Researcher: The target is a universal stress protein from Nocardioides sp., possibly just one domain of it, and the binder is a nanobody.

Target sequence: MGDPSGVIVVGVDGSAGAAAALDFALAEGWKRGCTVEVVTAWLGAGHPEGTPESDDLTEGRARVHHMQGDVVARCLEDRPDVPDLERVVVHDYAGRVLVARAERASMVVVGSGTPSTVSHQVLGSVAEYCVRHSPVPVVIVPAPARLERRAAVAAHVG

Starting nanobody: QVQLVESGGGSVQAGGSLRLSCAASGTSFKILTMGWFRQAPGKEREGVAALNIIRGTTYYADSVKGRFTVSLDNAKNTVYLQMNSLKPEDTALYYCAAAFQNLLEEPKEEDFDYWGQGTQVTVSA

Folding the sequences together gives this model.
């Protein structure tokens, strides 16, 4: 302990994969003695790259904080070991926020997102941005298998 | 999902003491920070105290520092606010709140996820 990069940054956006990414980050944070920093970035409705100036900052933040809290609460449910956990809500593009915060972290964790079948992409845009720009390792967590494994693990722990 | 129930409010004369309780229920969740807020008539709700449950660290607003103490009883899943040397200025509706994050600074309403319904504290001159 005493690592200056004792932070794991995890992106959470309300998608189906967000809980799986957070669950992975919490387990890793506990194992490594790292703080898990839950980051949710948001922009105006329907525009993942909209401008910060066009949004109602008070109402938007409250809505996003509530959604983030719901994801966090579900991941903390029945979990015996919880690392230090901090939450960040930023009115900006998620890729930029995650990469900027990664500069003081040991890893970035994100879900795979929704790839485009037309362009043969295997990753969503935020995950791809993190892979291209992150100064630290990026862990990409697929959605459905992780959620099923968490449920099975919780039943065994009880 | 989380239920917070405050109790222990009432009326006292200046210089008196009260102990507020906040019982938290919801067996499948982990609260990481408990906070106490208050709202005097005609004023905005303000943070009074907070307890980081994992680290055991506390925070107090300057107006109550040295007079109020927050503590936790894990066996009863209850957080207390001991209020000593009460002043008429402490008259307010007191709320407990819970957050699913560690808070290391002054508690802000926007960082809390669940709220109790409040308990009245009235301090007479």
């Amino acid at each position: 302990m005493g690592d200056p990069s004792g932070v794991i940054v995890v992106g959470v956006d309300g998608s189906a994969g967000a809980a799986a990414a957070l669950d992975f980050a919490l387990a890793e944070g506990w194992k490594r003695g790292c703080t898990v920093e839950v980051v949710t970035a948001w922009l105006g409705a329907g525009h993942p790259e909209g401008t910060p100036e066009s949004d109602d900052l008070t109402e938007g933040r409250a809505r996003v904080h509530h959604m983030q809290g719901d994801v966090v609460a579900r991941c903390l449910e029945d979990r015996p070991d919880v690392p230090d956990l901090e939450r960040v809500v930023v009115h900006d593009y998620a890729g930029r926020v995650l990469v900027a915060r990664a500069e003081r972290a040991s890893m970035v964790v994100v879900g795979s997102g929704t790839p485009s079948t037309v362009s043969h992409q295997v990753l969503g845009s935020v995950a791809e941005y993190c892979v291209r720009h992150s100064p630290v390792p990026v862990v990409i967590v697929p959605a459905p298998a992780r959620l099923e494994r968490r449920a099975a693990v919780a039943a065994h722990v009880g | 999902q989380v239920q917070l129930v405050e109790s222990g409010g009432g009326s006292v004369q200046a210089g008196g003491s009260l102990r507020l309780s906040c019982a938290a229920s919801g067996t499948s969740f982990k609260i990481l920070t408990m906070g106490w807020f208050r709202q005097a008539p005609g004023k905005e709700r303000e943070g009074v105290a907070a307890l980081n449950i994992i680290r055991g660290t506390t925070y107090y607003a300057d107006s109550v520092k040295g007079r109020f103490t927050v503590s936790l009883d894990n066996a009863k899943n209850t957080v207390y606010l001991q209020m000593n040397s009460l002043k008429p200025e402490d008259t307010a509706l007191y709320y407990c709140a819970a957050a699913f994050q560690n808070l290391l600074e002054e508690p802000k309403e926007e960082d809390f996820d669940y709220w109790g319904q409040g308990t009245q504290v009235t301090v007479s001159a």

Where is the site?

Modeller: It covers a target helix running through Arg61, Ala73 and Leu76, the loop from Glu77 to Asp84, and the strand from Leu85 to Arg87. Nanobody residues are numbered sequentially along the chain. Every structure and outcome here is computed, and none is measured.

Researcher: What happens with E110S, in the binder's CDR3?

Modeller: It is predicted to be severely damaging. Glu110 lies against the target's Arg61, and its backbone hydrogen-bonds to Arg61 and His65. With serine, no reliable binding arrangement emerges. Serine has the same backbone, so the loss probably comes from glutamate's length or its negative charge beside the arginine.

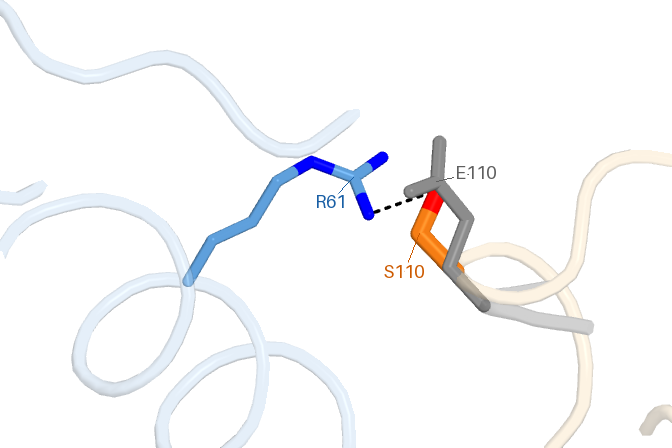
E110S beside Arg61, with the old side chain in gray, the new one in orange and the target's residues in blue. In every panel, a dashed line is a polar contact in that particular model; a bond that most other predictions lack is treated as absent in the text.

Researcher: And K30V, in CDR1?

Modeller: The prediction is that it is highly damaging. Lys30 rests on the target's Leu76 and Val82, whereas the valine design has no dependable placement. Valine suits hydrophobic neighbours in principle, but may lack the reach of lysine's flexible chain.

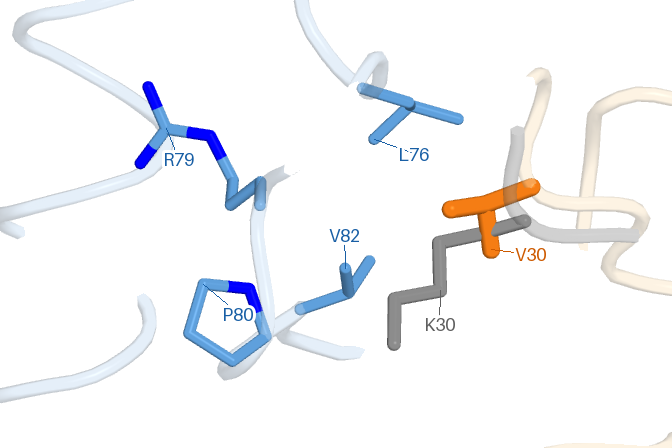
K30V with the target's Leu76, Arg79, Pro80 and Val82.

Researcher: How does D113Y, in CDR3, fare?

Modeller: It is predicted to be plainly damaging. Asp113 forms a salt bridge with the target's Arg87. Neutral tyrosine cannot supply that pairing, which may be why the complex becomes uncertain.

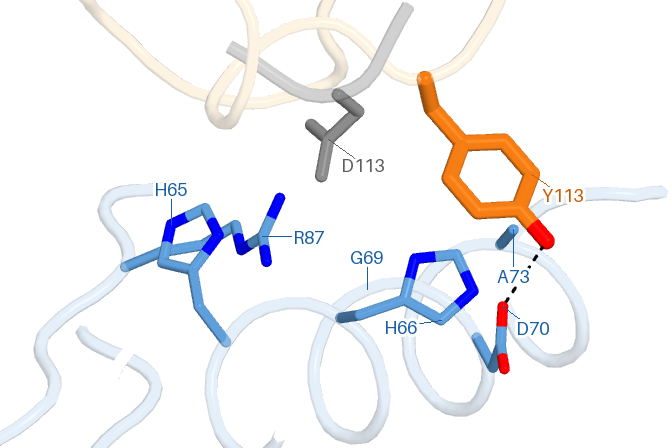
D113Y among target residues including His65, Asp70 and Arg87.

Researcher: What about S28H, in CDR1?

Modeller: This substitution is predicted to be tolerated, with essentially no change. Ser28 touches and hydrogen-bonds to the target's Glu77. Histidine keeps the contact without the bond, while the binder's Leu32 gains contact with the target's Val82. The bond appears dispensable, but with no gain, the starting nanobody remains the best design so far.

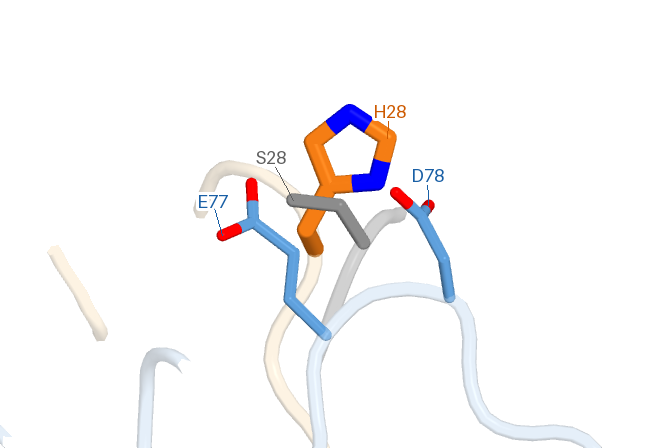
S28H next to the target's Glu77 and Asp78.

Researcher: What does Q101L do in CDR3?

Modeller: A strongly damaging effect is predicted. Gln101 lies along the target's Arg87 and hydrogen-bonds to its backbone. Leucine has no polar group to meet that strand, a likely reason the design finds no convincing fit.

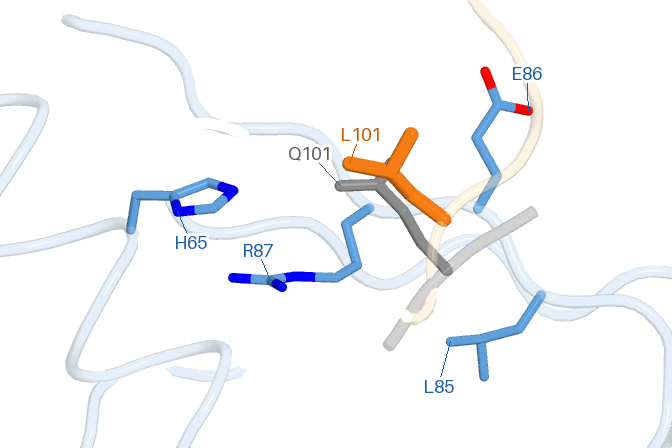
Q101L with the target's His65, Leu85, Glu86 and Arg87.

Researcher: And its neighbour, N102S?

Modeller: That is predicted to be advantageous, and it becomes the best design so far. Asn102 touches the target's Leu85 and hydrogen-bonds to its backbone through both main chain and side chain. Serine preserves this bonding, shifts its packing to Asp84 and hydrogen-bonds there too. The binder's Leu32 also meets Val82. A shorter polar side chain seems to fit this strand edge more comfortably.

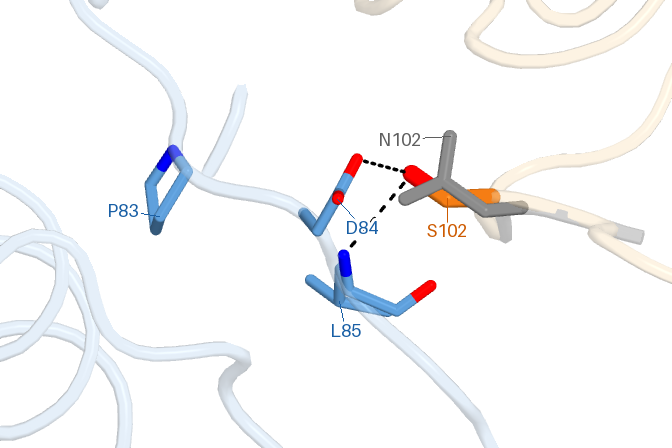
N102S beside the target's Pro83, Asp84 and Leu85.

Researcher: With Ser102 in place, what about I54L in CDR2?

Modeller: It is predicted to be advantageous and is carried forward. Ile54 only grazes the target's Val82 and Asp84, and leucine brushes these and Pro83 just as lightly. Elsewhere, the binder's Phe29 loses contact with Ala73, and Ser102 loses its bond to Asp84. These contacts do not explain the gain.

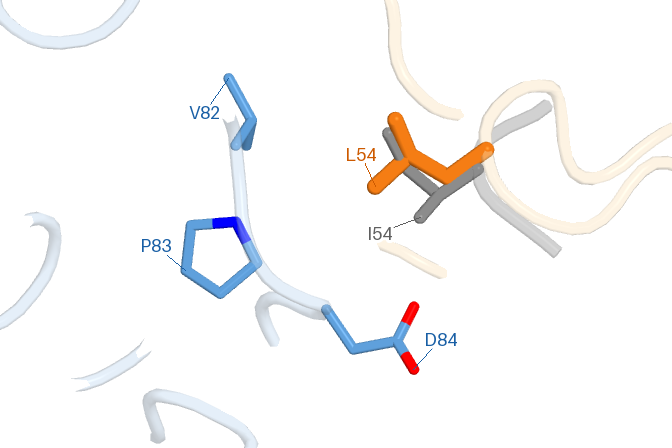
I54L near the target's Val82, Pro83 and Asp84.

Researcher: How does S28D compare with that design?

Modeller: It is predicted to be tolerated, making no real difference, so serine stays. Ser28 now only skims the target's Glu77 and Asp78. Aspartate sits against Glu77, bringing like charges together, while the binder's Phe29 regains Ala73. The effects may cancel, or this position may simply matter little.

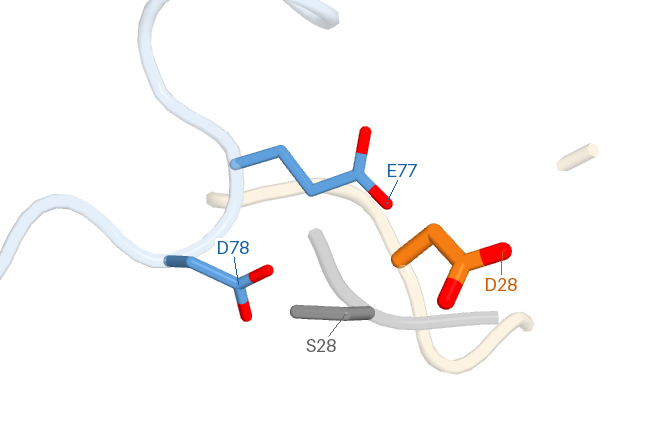
S28D alongside the target's Glu77 and Asp78.

Researcher: What comes of F100E, in CDR3?

Modeller: It is predicted to be very damaging. Phe100 rests on Ala73 in the target's helix, and with glutamate the nanobody has no trustworthy position. Placing a charge against that nonpolar surface probably costs hydration without offering a partner in return.

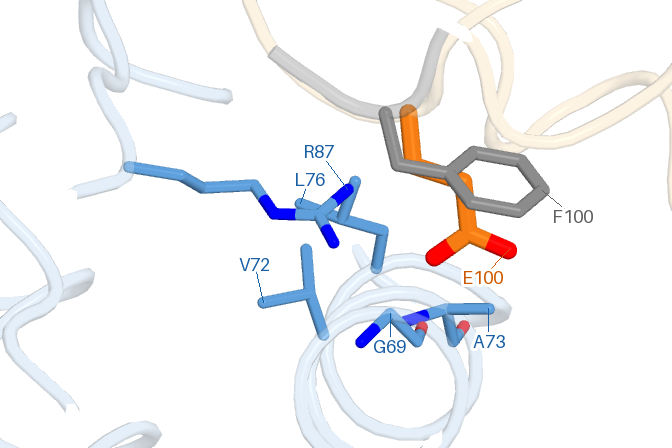
F100E with target residues including Val72, Ala73 and Leu76.

Researcher: And K30Y?

Modeller: This one is predicted to be severely damaging. In the best design so far, Lys30 lies on the target's Leu76 and Val82 and hydrogen-bonds to the backbone of Arg79 and Pro80. Tyrosine leaves the binding mode unresolved. Like valine, it lacks the flexible chain and charged tip that seem suited to this loop's carbonyls.

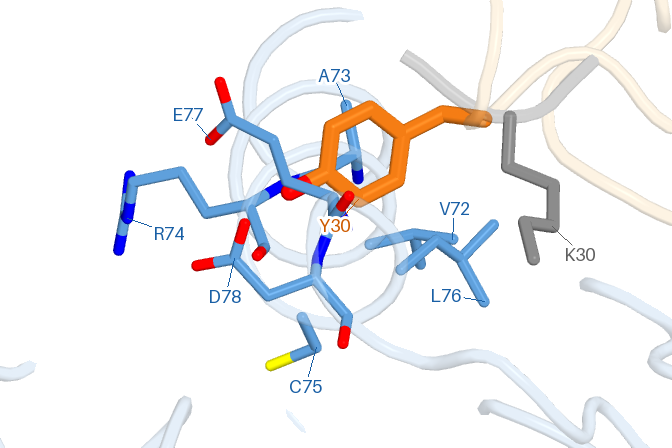
K30Y among target residues including Ala73, Leu76 and Glu77.

Researcher: What about D113T?

Modeller: Here the predicted effect is heavily damaging. The salt bridge from Asp113 to the target's Arg87 is no longer possible, and no credible complex results. Threonine is close to aspartate in size, which points to the missing charge.

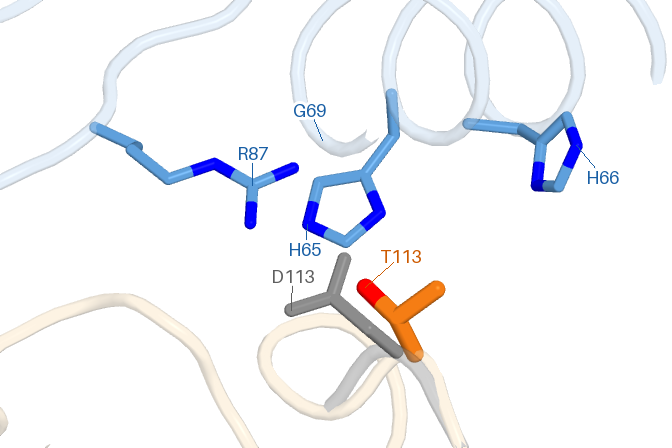
D113T with the target's His65, His66, Gly69 and Arg87.

Researcher: How does L54W turn out?

Modeller: It is predicted to be clearly damaging. Tryptophan presses against the target's Val82, Pro83 and Asp84, which leucine merely brushes. However, the binder's Lys30 loses its contact with Val82 and its bond to the Pro80 backbone. The large ring may gain its contacts at that lysine's expense.

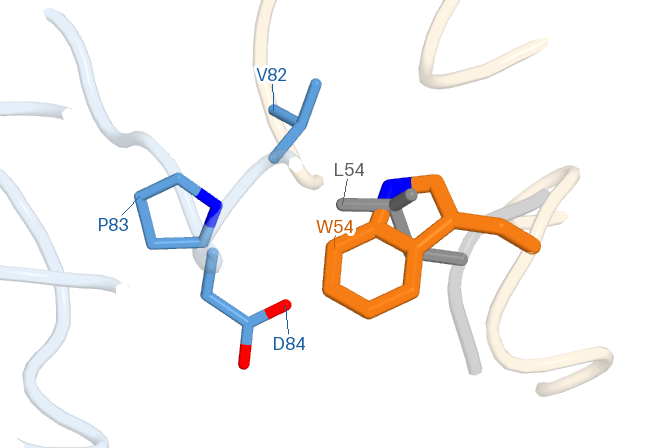
L54W beside the target's Val82, Pro83 and Asp84.

Researcher: And S102W?

Modeller: The substitution is predicted to be strongly damaging. Ser102 touches the target's Asp84 and hydrogen-bonds to the Leu85 backbone, but the tryptophan design cannot be placed with any certainty. Its ring is probably too bulky where the two backbones meet.

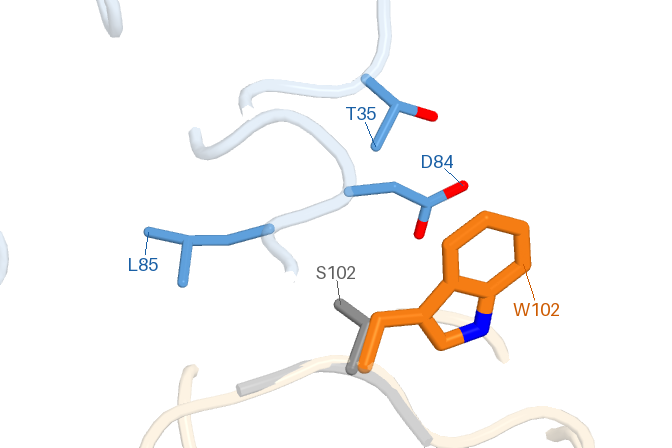
S102W with the target's Thr35, Asp84 and Leu85.

Researcher: What about S102M at the same position?

Modeller: That too is predicted to be highly damaging. Methionine retains serine's contact with the target's Asp84 and the main-chain pairing with Leu85, but loses the side-chain bond to the Leu85 backbone. Serine and asparagine both make that bond, suggesting the position needs a compact polar group.

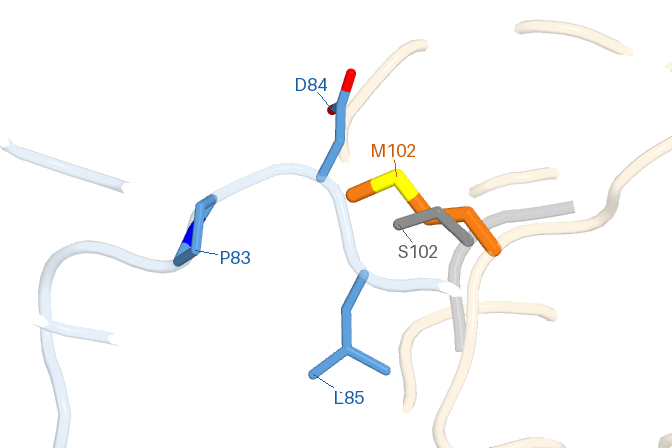
S102M near the target's Pro83, Asp84 and Leu85.

Researcher: What happens with F100L?

Modeller: It is predicted to be advantageous, giving a new best design so far. Leucine rests on the target's Ala73, as phenylalanine does, but the surroundings shift. The binder's Ser28 pairs backbones with Asp78, Phe29 meets Leu76, and Ser102 recovers its bond to Asp84. Lys30 and Leu32 both leave Leu76, and Lys30 loses its bond to Arg79. A smaller side chain that is still hydrophobic may let the loops settle better.

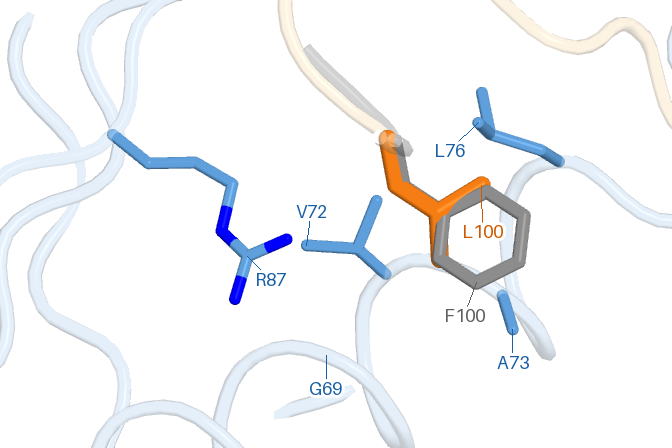
F100L with target residues including Val72, Ala73 and Leu76.

Researcher: And D113R on that design?

Modeller: It is predicted to be severely damaging. It replaces the acidic partner of the target's Arg87 with another positive charge, and no reliable arrangement remains. Repulsion may add to the loss of the salt bridge.

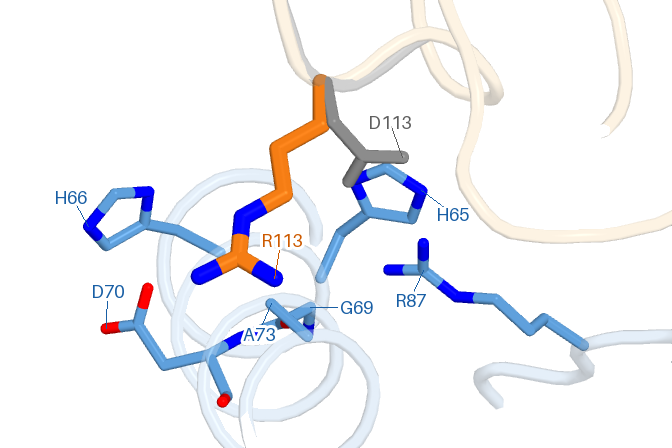
D113R among target residues including His65, Asp70 and Arg87.

Researcher: Which design is best overall?

Modeller: The one carrying N102S, I54L and F100L. It is predicted to be far better than the start, and its interface is modelled with confidence, though real binding remains unknown.

Final nanobody: QVQLVESGGGSVQAGGSLRLSCAASGTSFKILTMGWFRQAPGKEREGVAALNILRGTTYYADSVKGRFTVSLDNAKNTVYLQMNSLKPEDTALYYCAAALQSLLEEPKEEDFDYWGQGTQVTVSA

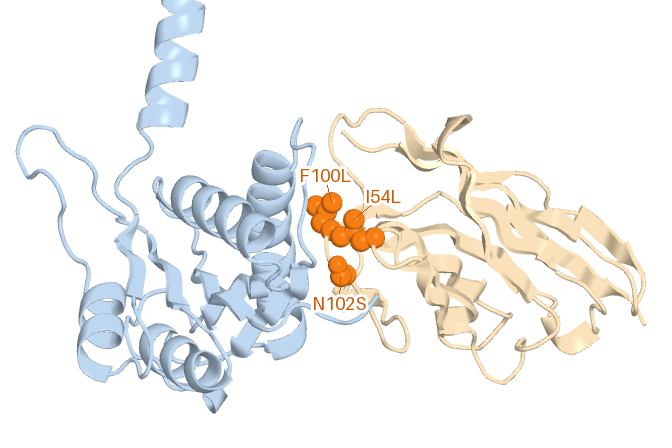
The whole final complex, with the target in pale blue, the binder in pale orange and the side chains that differ from the start as orange spheres.

Researcher: What does this target want from a binder?

Modeller: The predictions favor acidic residues facing its arginines: Asp113 at Arg87, and Glu110 and Asp111 at Arg61. Along the target's strand, they favor polar side chains that bond to the backbone, with Gln101 at Arg87 and a small Ser102 at Leu85. Against Ala73, they favor a moderately sized hydrophobic residue, Leu100.

At the target's loop, they favor the long, flexible Lys30, which reaches the Pro80 backbone, and leucine at binder position 54. The binder's Phe29 and Leu32 add hydrophobic contact, and its Arg55 forms salt bridges with Asp3 and Asp84, though these residues and Asp111 are untested by substitution. Position 28 accepts serine, histidine or aspartate about equally.

The predictions argue against removing the acids at 110 or 113, replacing Lys30 with valine or tyrosine, putting a negative charge at 100, placing hydrophobic side chains at 101 or 102, and crowding position 54 with a large ring.